A helical minibinder against a velvet domain

How does a small bundle of helices grip a surface of strands and loops where greasy side chains sit beside polar and charged ones? It has to cover the hydrophobic groups without stranding the others away from water. That is the problem posed by our target, a velvet domain-containing protein from Harpellales. None of these binders has been made or tested; structures and binding effects alike are predictions.

The target: MIGVDFRYELKILQEPVRARMCGFGSKDRRPITPPPILKLCVYDSYNNNVDIRLLSNTDFTVMATIWSEDMSEPLDLVKQRSTDDPMERTFIDPMLKNLVGSTITNGEILKDLDNKLGMFFIFNDLSIRKSGNYRIKFSLMCIEMMISVKLTLQTKVLASVFSKVVSVYPAKNFPGVVESSPLSVCFAKQGVKIHVRKENMIPK

The starting binder, with 81 residues in three helices: MDEAITEEELKEIMKLMEEIEELLSELAKTSKDRKYLIKAVQKFLVIMDELRQPKAIPIAVEEMKELIEEIKEYLEKIKKQ

In silico complex, binder last:
């Protein structure tokens, strides 16, 4: 197990703000804008920062789940609406996942804007099917595996954090994408697959 | 609406979970690609979280079947290399 008295904190450095709903039949994803970016901070029993390089062999992961705005309940499932036929404006079974895409990701050791190493979690591929107001819960886990005759898997939630409210709009009402932070650009230049505005990177 | 898991659903879930664990074990023993193993484990973790909600069981069952096929294809691919 990782350090006995370590305290883990998950900080959101780039908050998800809004999304255009992706609905139920679209082939194109409409990712949350801006893509969420989180940082893992680890503290020892004296509340000193632990150098993240000492933890580089630990399999840290973050899972994203979707919750009500008041954080009282998960809103993981939605029913698919009927077709555009006005007489069939009812929900269709089966249930579908409301938050889709890459909802779990690894930590990456990257340099921040101050050229300091940290462990970051980037969600560049999250979409939401149904319009509404939500919060995303990010849960930090450590994957422990033991291999003998067969694999034994253990995980523990070490920390969690809720995002600010994420507003999900029908296409008609979508106010447009949010400019990614300088941190997003910084990570993209380090080779991270993160969507940033192309105006400074690739000509139209 | 059925809030309780049936005995038949439970048996199917346990069978699929056992098969995934066996495939992950084989992957860990035959492949040195730890990144792929971690990705497969992560997909399994998402599925296990879904199983906490009875209404998500049909989704989770389908995802388990897909993961099984994905790992089997990967294992067959690396045997040819």
């Amino acid at each position: 197990m990782i350090g006995v008295d370590f305290r883990y904190e998950l900080k959101i450095l780039q908050e998800p703000v809004r999304a255009r709903m992706c609905g139920f039949g679209s082939k194109d994803r409409r990712p949350i804008t801006p893509p969420p970016i989180l940082k893992l901070c680890v503290y020892d029993s004296y509340n000193n920062n632990v150098d993240i390089r000492l933890l580089s062999n630990t399999d840290f992961t973050v899972m994203a789940t979707i919750w009500s705005e008041d954080m009282s309940e998960p809103l993981d499932l939605v029913k698919q609406r009927s077709t555009d036929d006005p007489m069939e404006r009812t929900f269709i079974d089966p249930m579908l996942k409301n938050l889709v895409g890459s909802t779990i990701t690894n930590g990456e050791i990257l340099k921040d804007l101050d050229n300091k190493l940290g462990m970051f979690f980037i969600f560049n591929d999250l979409s939401i099917r149904k319009s509404g107001n939500y919060r995303i819960k990010f849960s930090l886990m450590c994957i422990e595996m033991m291999i003998s005759v067969k694999l034994t898997l253990q995980t523990k939630v070490l920390a969690s954090v809720f995002s600010k409210v994420v507003s999900v709009y029908p296409a008609k009402n979508f106010p447009g994408v949010v400019e990614s932070s300088p941190l997003s650009v910084c990570f993209a230049k380090q080779g991270v697959k993160i969507h940033v505005r192309k105006e400074n990177m690739i000509p139209k | 609406m059925d809030e309780a898991i049936t005995e038949e659903e439970l048996k199917e879930i346990m069978k699929l979970m056992e098969e995934i664990e066996e495939l992950l074990s084989e992957l860990a023993k035959t492949s040195k690609d730890r990144k792929y193993l971690i990705k497969a484990v992560q997909k399994f973790l998402v599925i296990m979280d879904e199983l906490r909600q009875p209404k998500a069981i049909p989704i989770a069952v389908e995802e388990m079947k897909e993961l099984i096929e994905e790992i089997k294809e990967y294992l067959e691919k690396i045997k040819k290399q």

Every substitution is in the binder, and each round builds on, and is compared with, the best design so far.

Round 1. We begin with V41F/Q42E/Q53E. V41 rests on the target's I143 and L153, Q42 hydrogen-bonds to its T61 and N106, and Q53 to its D76. The predicted verdict is a large loss. No reliable bound arrangement emerges, so we can only infer: the ring may crowd I143, and E53 would put one acid beside another.

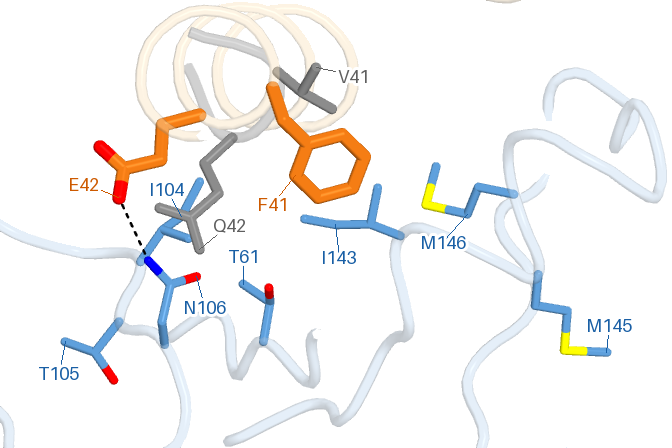
Q42E and V41F near target T61, N106 and I143, with old side chains gray, new ones orange and target residues blue. The close-ups each come from a single predicted structure, whose polar contacts are dashed; the description keeps to bonds found in a majority of the models.

Round 2. Next comes T30I/V41I/E50L. T30 has no lasting target contact, V41 meets target I143 and L153, and E50 forms a salt bridge with target K97. For this variant, predicted binding improves, and we keep all three. I41 adds target M145, binder I38 gains target I143, and L50 still lies against K97, while I30 finds no steady partner. Fuller hydrophobic packing may outweigh the lost salt bridge, though we cannot credit any single substitution.

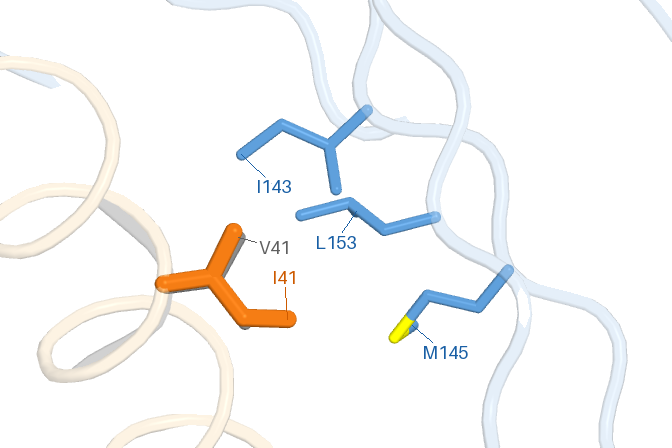
V41I with target I143, M145 and L153.

Round 3. Consider I41F/K55V/I59F. I41 contacts target I143, M145 and L153; K55 grazes target L77 and M95; I59 sits on target M95 and L96. When these are applied, binding is predicted to weaken sharply. The complex cannot be placed with confidence. Both variants carrying F41 have now fared badly, hinting that a rigid ring fits poorly there.

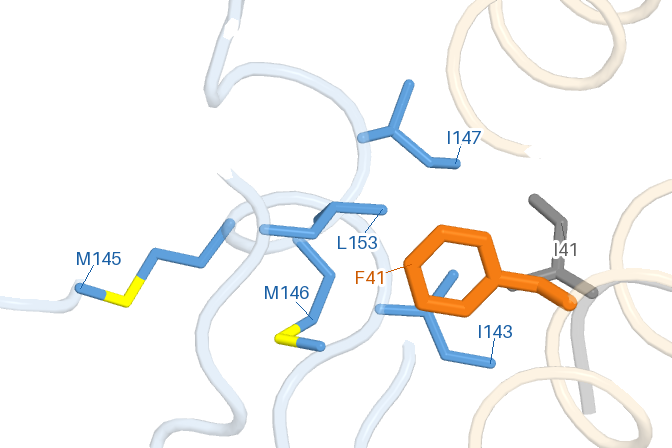
I41F with target I143, M145 and L153.

Round 4. Here we examine S25F/K29W/I59Y. S25 and K29 hydrogen-bond to the target backbone at L151 and V149, respectively, and I59 touches target M95 and L96. Modelled binding is greatly diminished. Both hydrogen bonds vanish, and W29 finds no steady partner. F25 meets target V149 and K150, and Y59 meets L77, M95 and K97, but binder L37 and I38 lose contacts. Perhaps the rings lever helix 2 out of position.

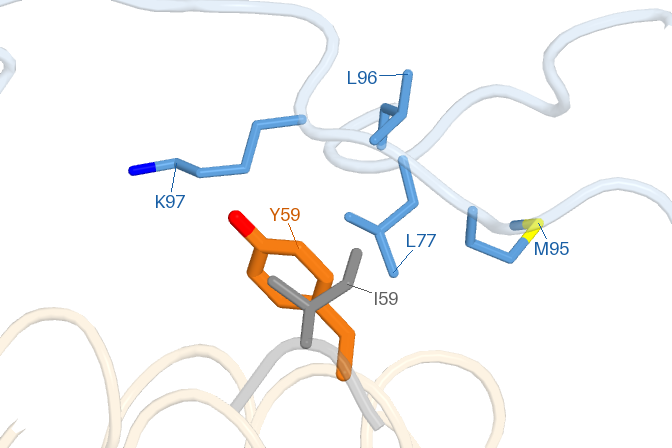
I59Y with target L77, M95, L96 and K97.

Round 5. Now take A28W/Q42M/R52Y. A28 lies against target I147, Q42 bonds to target T61 and N106, and R52 has no regular partner. Relative to the best design so far, predicted binding deteriorates severely. We get no trustworthy complex, but methionine cannot reproduce glutamine's hydrogen bonds, a plausible cost.

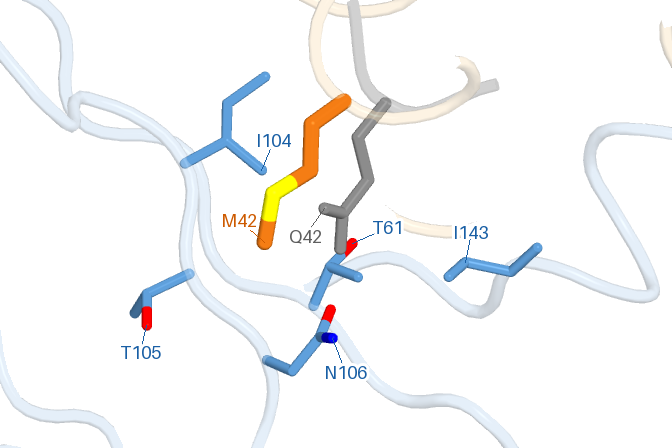
Q42M with target T61, I104 and N106.

Round 6. We turn to R34S/I38Y/V46L. R34 forms a salt bridge with target D59, I38 touches target D59 and I143, and V46 touches target I104. The computed verdict is a heavy loss. The binder's placement is uncertain. Serine gives up the charge pairing, and the two larger side chains may not fit.

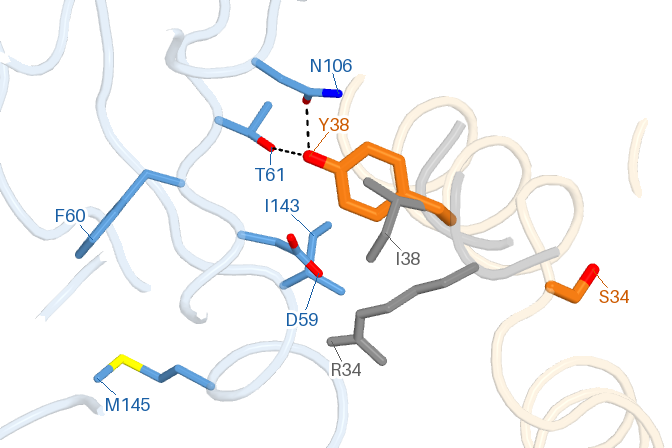
I38Y and R34S with target D59, I143 and M145.

Round 7. Next is A28M/Q53Y/A56V. The two alanines touch target I147 and L77, respectively, and Q53 hydrogen-bonds to target D76. For this variant, predicted binding falls steeply. No convincing complex forms in the model. An alanine in direct contact often marks a tight space, so added bulk could push the surfaces apart.

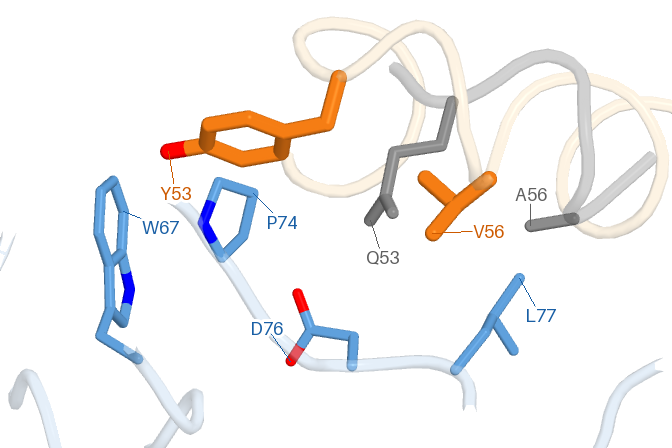
Q53Y and A56V with target P74, D76 and L77.

Round 8. Consider I41V/L45Y/E63V. I41 and L45 share target I143, L45 also reaches target I104 and T155, and E63 pairs with target K97. With these applied, binding should weaken greatly, by prediction. The bound geometry is unresolved. Valine served at 41 in the starting design, so suspicion falls more on the bulky Y45 and the lost salt bridge.

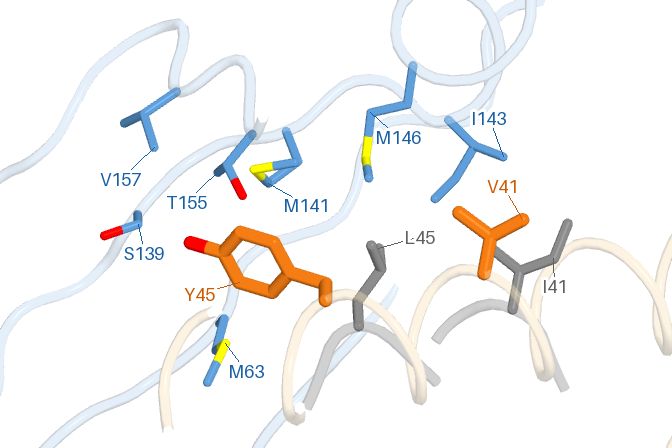
L45Y and I41V with target M141, I143 and T155.

Round 9. Here we examine A28S/K55Y/I59T. A28 touches target I147, K55 only brushes target L77 and M95, and I59 covers target M95 and L96. Computed binding is much diminished. We have no dependable structure to read, though S28 and T59 would both bring hydroxyls to hydrophobic partners.

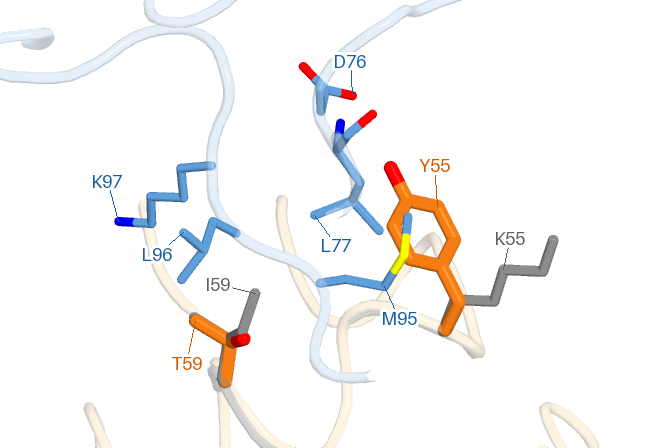
K55Y and I59T, laid onto the earlier design's pose, with target L77, M95 and L96.

Round 10. Now take L37Y/D49Q/Q53K. L37 rests on target M145, D49 on target M63, and Q53 bonds to target D76. Against the best design so far, predicted binding deteriorates drastically. No credible binding mode appears. Lysine looks like a natural partner for D76, and the contacts leave this result unexplained.

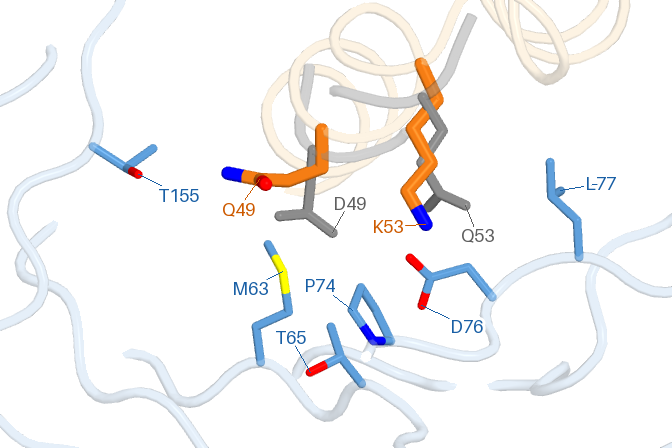
D49Q and Q53K with target M63, T65 and D76.

Round 11. We come to L45I/D49Y/K80S. L45 touches target I104, I143 and T155, D49 touches target M63, and K80 makes no steady contact. The predicted verdict is a gain, and all three carry forward. I45 trades T155 for target M141. Y49 spreads over target M63, T65 and D76 and hydrogen-bonds to D76, while S80 stays out of the interface. The binder shifts: its E21 takes over target L151 from S25, and I41 leaves target M145. Tyrosine plausibly suits this mixed patch, offering a ring to methionine and a hydroxyl to aspartate, although its contribution is not isolated.

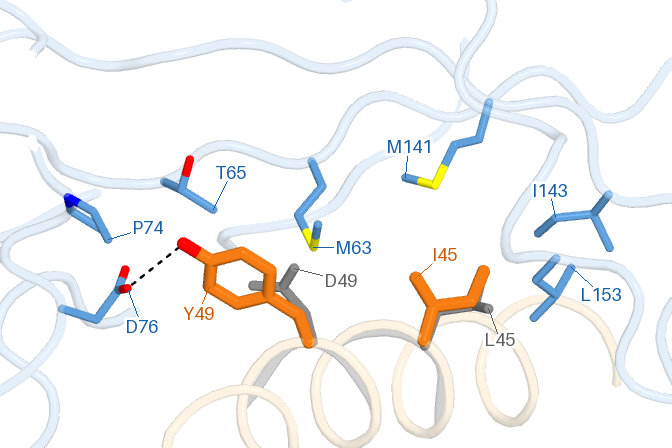
L45I and D49Y with target M63, T65, D76, M141 and I143.

Round 12. Next is M48D/L50K/K55R. M48 lies on target L151 and L153, L50 on target K97, and K55 skims target L77 and M95. For this variant, binding is expected to deteriorate badly. D48 gains a hydrogen bond to target T155 but abandons both leucines, K50 puts positive charge beside K97, and R55 stays marginal. Lost hydrophobic cover and repulsion are the likely costs.

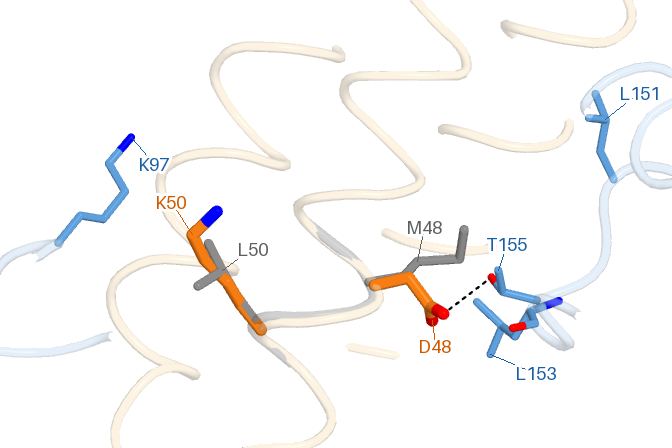
M48D and L50K with target K97, L151, L153 and T155.

Round 13. Consider S25E/Q42L/I59L. S25 grazes target V149, Q42 bonds to target T61 and N106, and I59 spans target M95, L96 and K97. When these are applied, modelled binding weakens greatly. The binder moves: E25 meets target V149, L42 meets D59 and I143, and L59 meets D76 and K97. Despite new contacts from Y49 and L50, binder E21 and I38 lose theirs. Q42's hydrogen bonds may have been holding the helix in register.

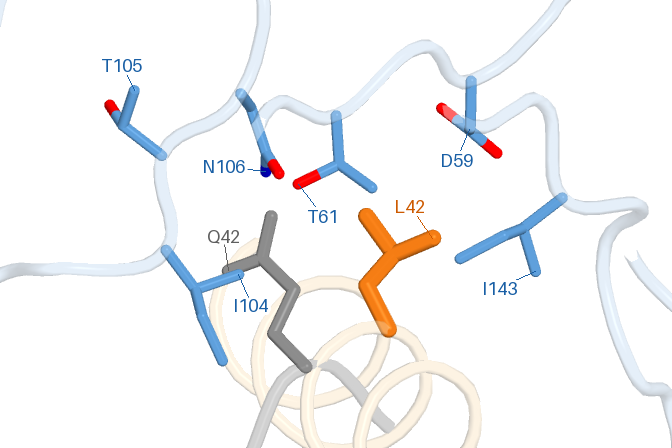
Q42L with target D59, T61, N106 and I143.

Round 14. Here we examine E21W/Q42M/I45Y. E21 touches target L151, Q42 bonds to target T61 and N106, and I45 nestles among target I104, M141 and I143. Predicted binding is diminished. W21 keeps L151, and M42 touches target T61, I104 and T105 without hydrogen bonds. Y45 contacts I104 and T155 but loses M141 and I143, suggesting that the ring cannot settle where isoleucine does.

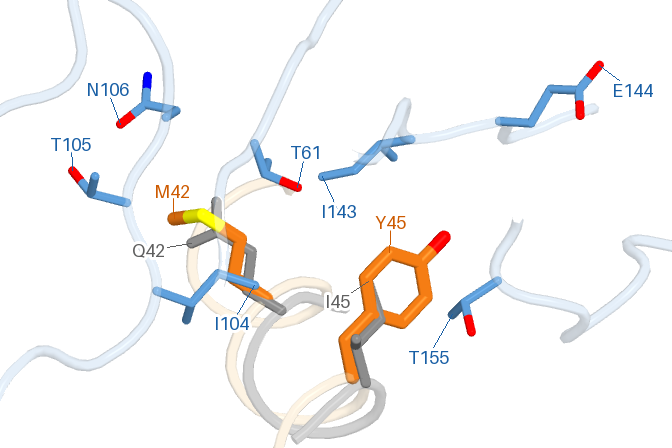
I45Y and Q42M with target T61, I104, I143 and T155.

Round 15. Now take S25K/Q42F/I45K. S25 is just within reach of target V149, Q42 bonds to target T61 and N106, and I45 fills the target's hydrophobic patch around I143. Relative to the best design so far, computed binding deteriorates sharply. The complex is poorly defined. F42 cannot supply the amide's bonds, and K45 would presumably bury a charge.

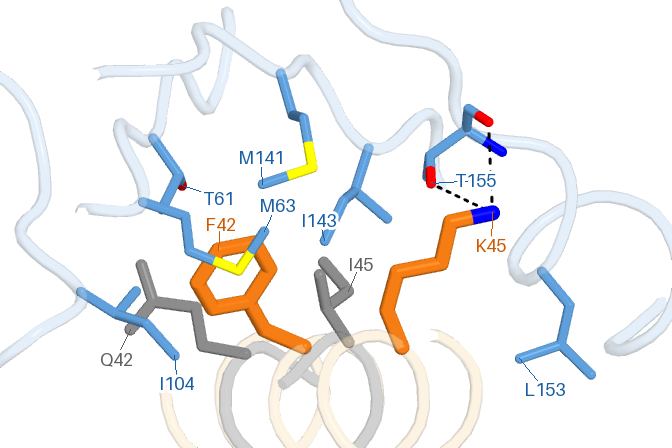
I45K and Q42F with target T61, I104, M141 and I143.

The best design overall comes from round 11 and carries T30I/V41I/L45I/D49Y/E50L/K80S. It is predicted to bind far better than the start, with a confidently modelled interface.

Its sequence: MDEAITEEELKEIMKLMEEIEELLSELAKISKDRKYLIKAIQKFIVIMYLLRQPKAIPIAVEEMKELIEEIKEYLEKIKSQ

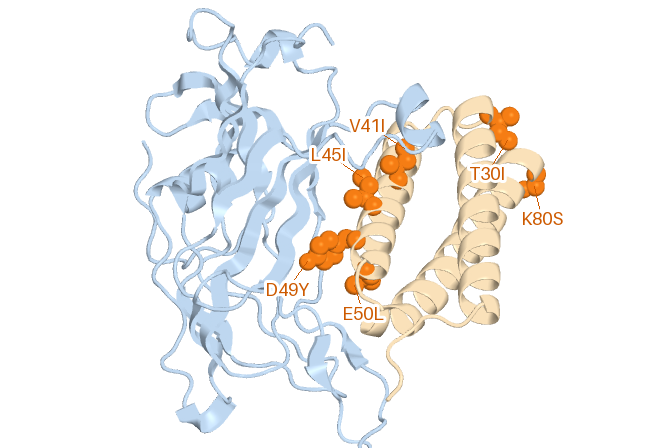
The final complex, with the target pale blue, the binder pale orange and side chains that differ from the start as orange spheres.

So what does this target want? Substitutions always came in groups, so individual preferences remain inferences. The predictions favor a hydrophobic core on binder helix 2: I38, I41, I45 and V46 against the target's I104, M141 and I143, with F44 and M48 covering its L151 and M48 reaching L153.

Around that core, they favor well-placed polar groups: binder Q42 for target T61 and N106, and Y49 and Q53 for target D76. Every variant replacing either glutamine is predicted to be worse. Target K97 takes a neutral leucine at binder 50 and a salt bridge from E63, while a small A56 and a branched I59 suit the target's L77, M95 and L96.

The predictions argue against rings at binder 41, 42, 45 and 59, charges at 45 and 48, and positive charge facing target K97. Extra bulk is favored where it can both pack and satisfy a polar partner, as tyrosine does at 49.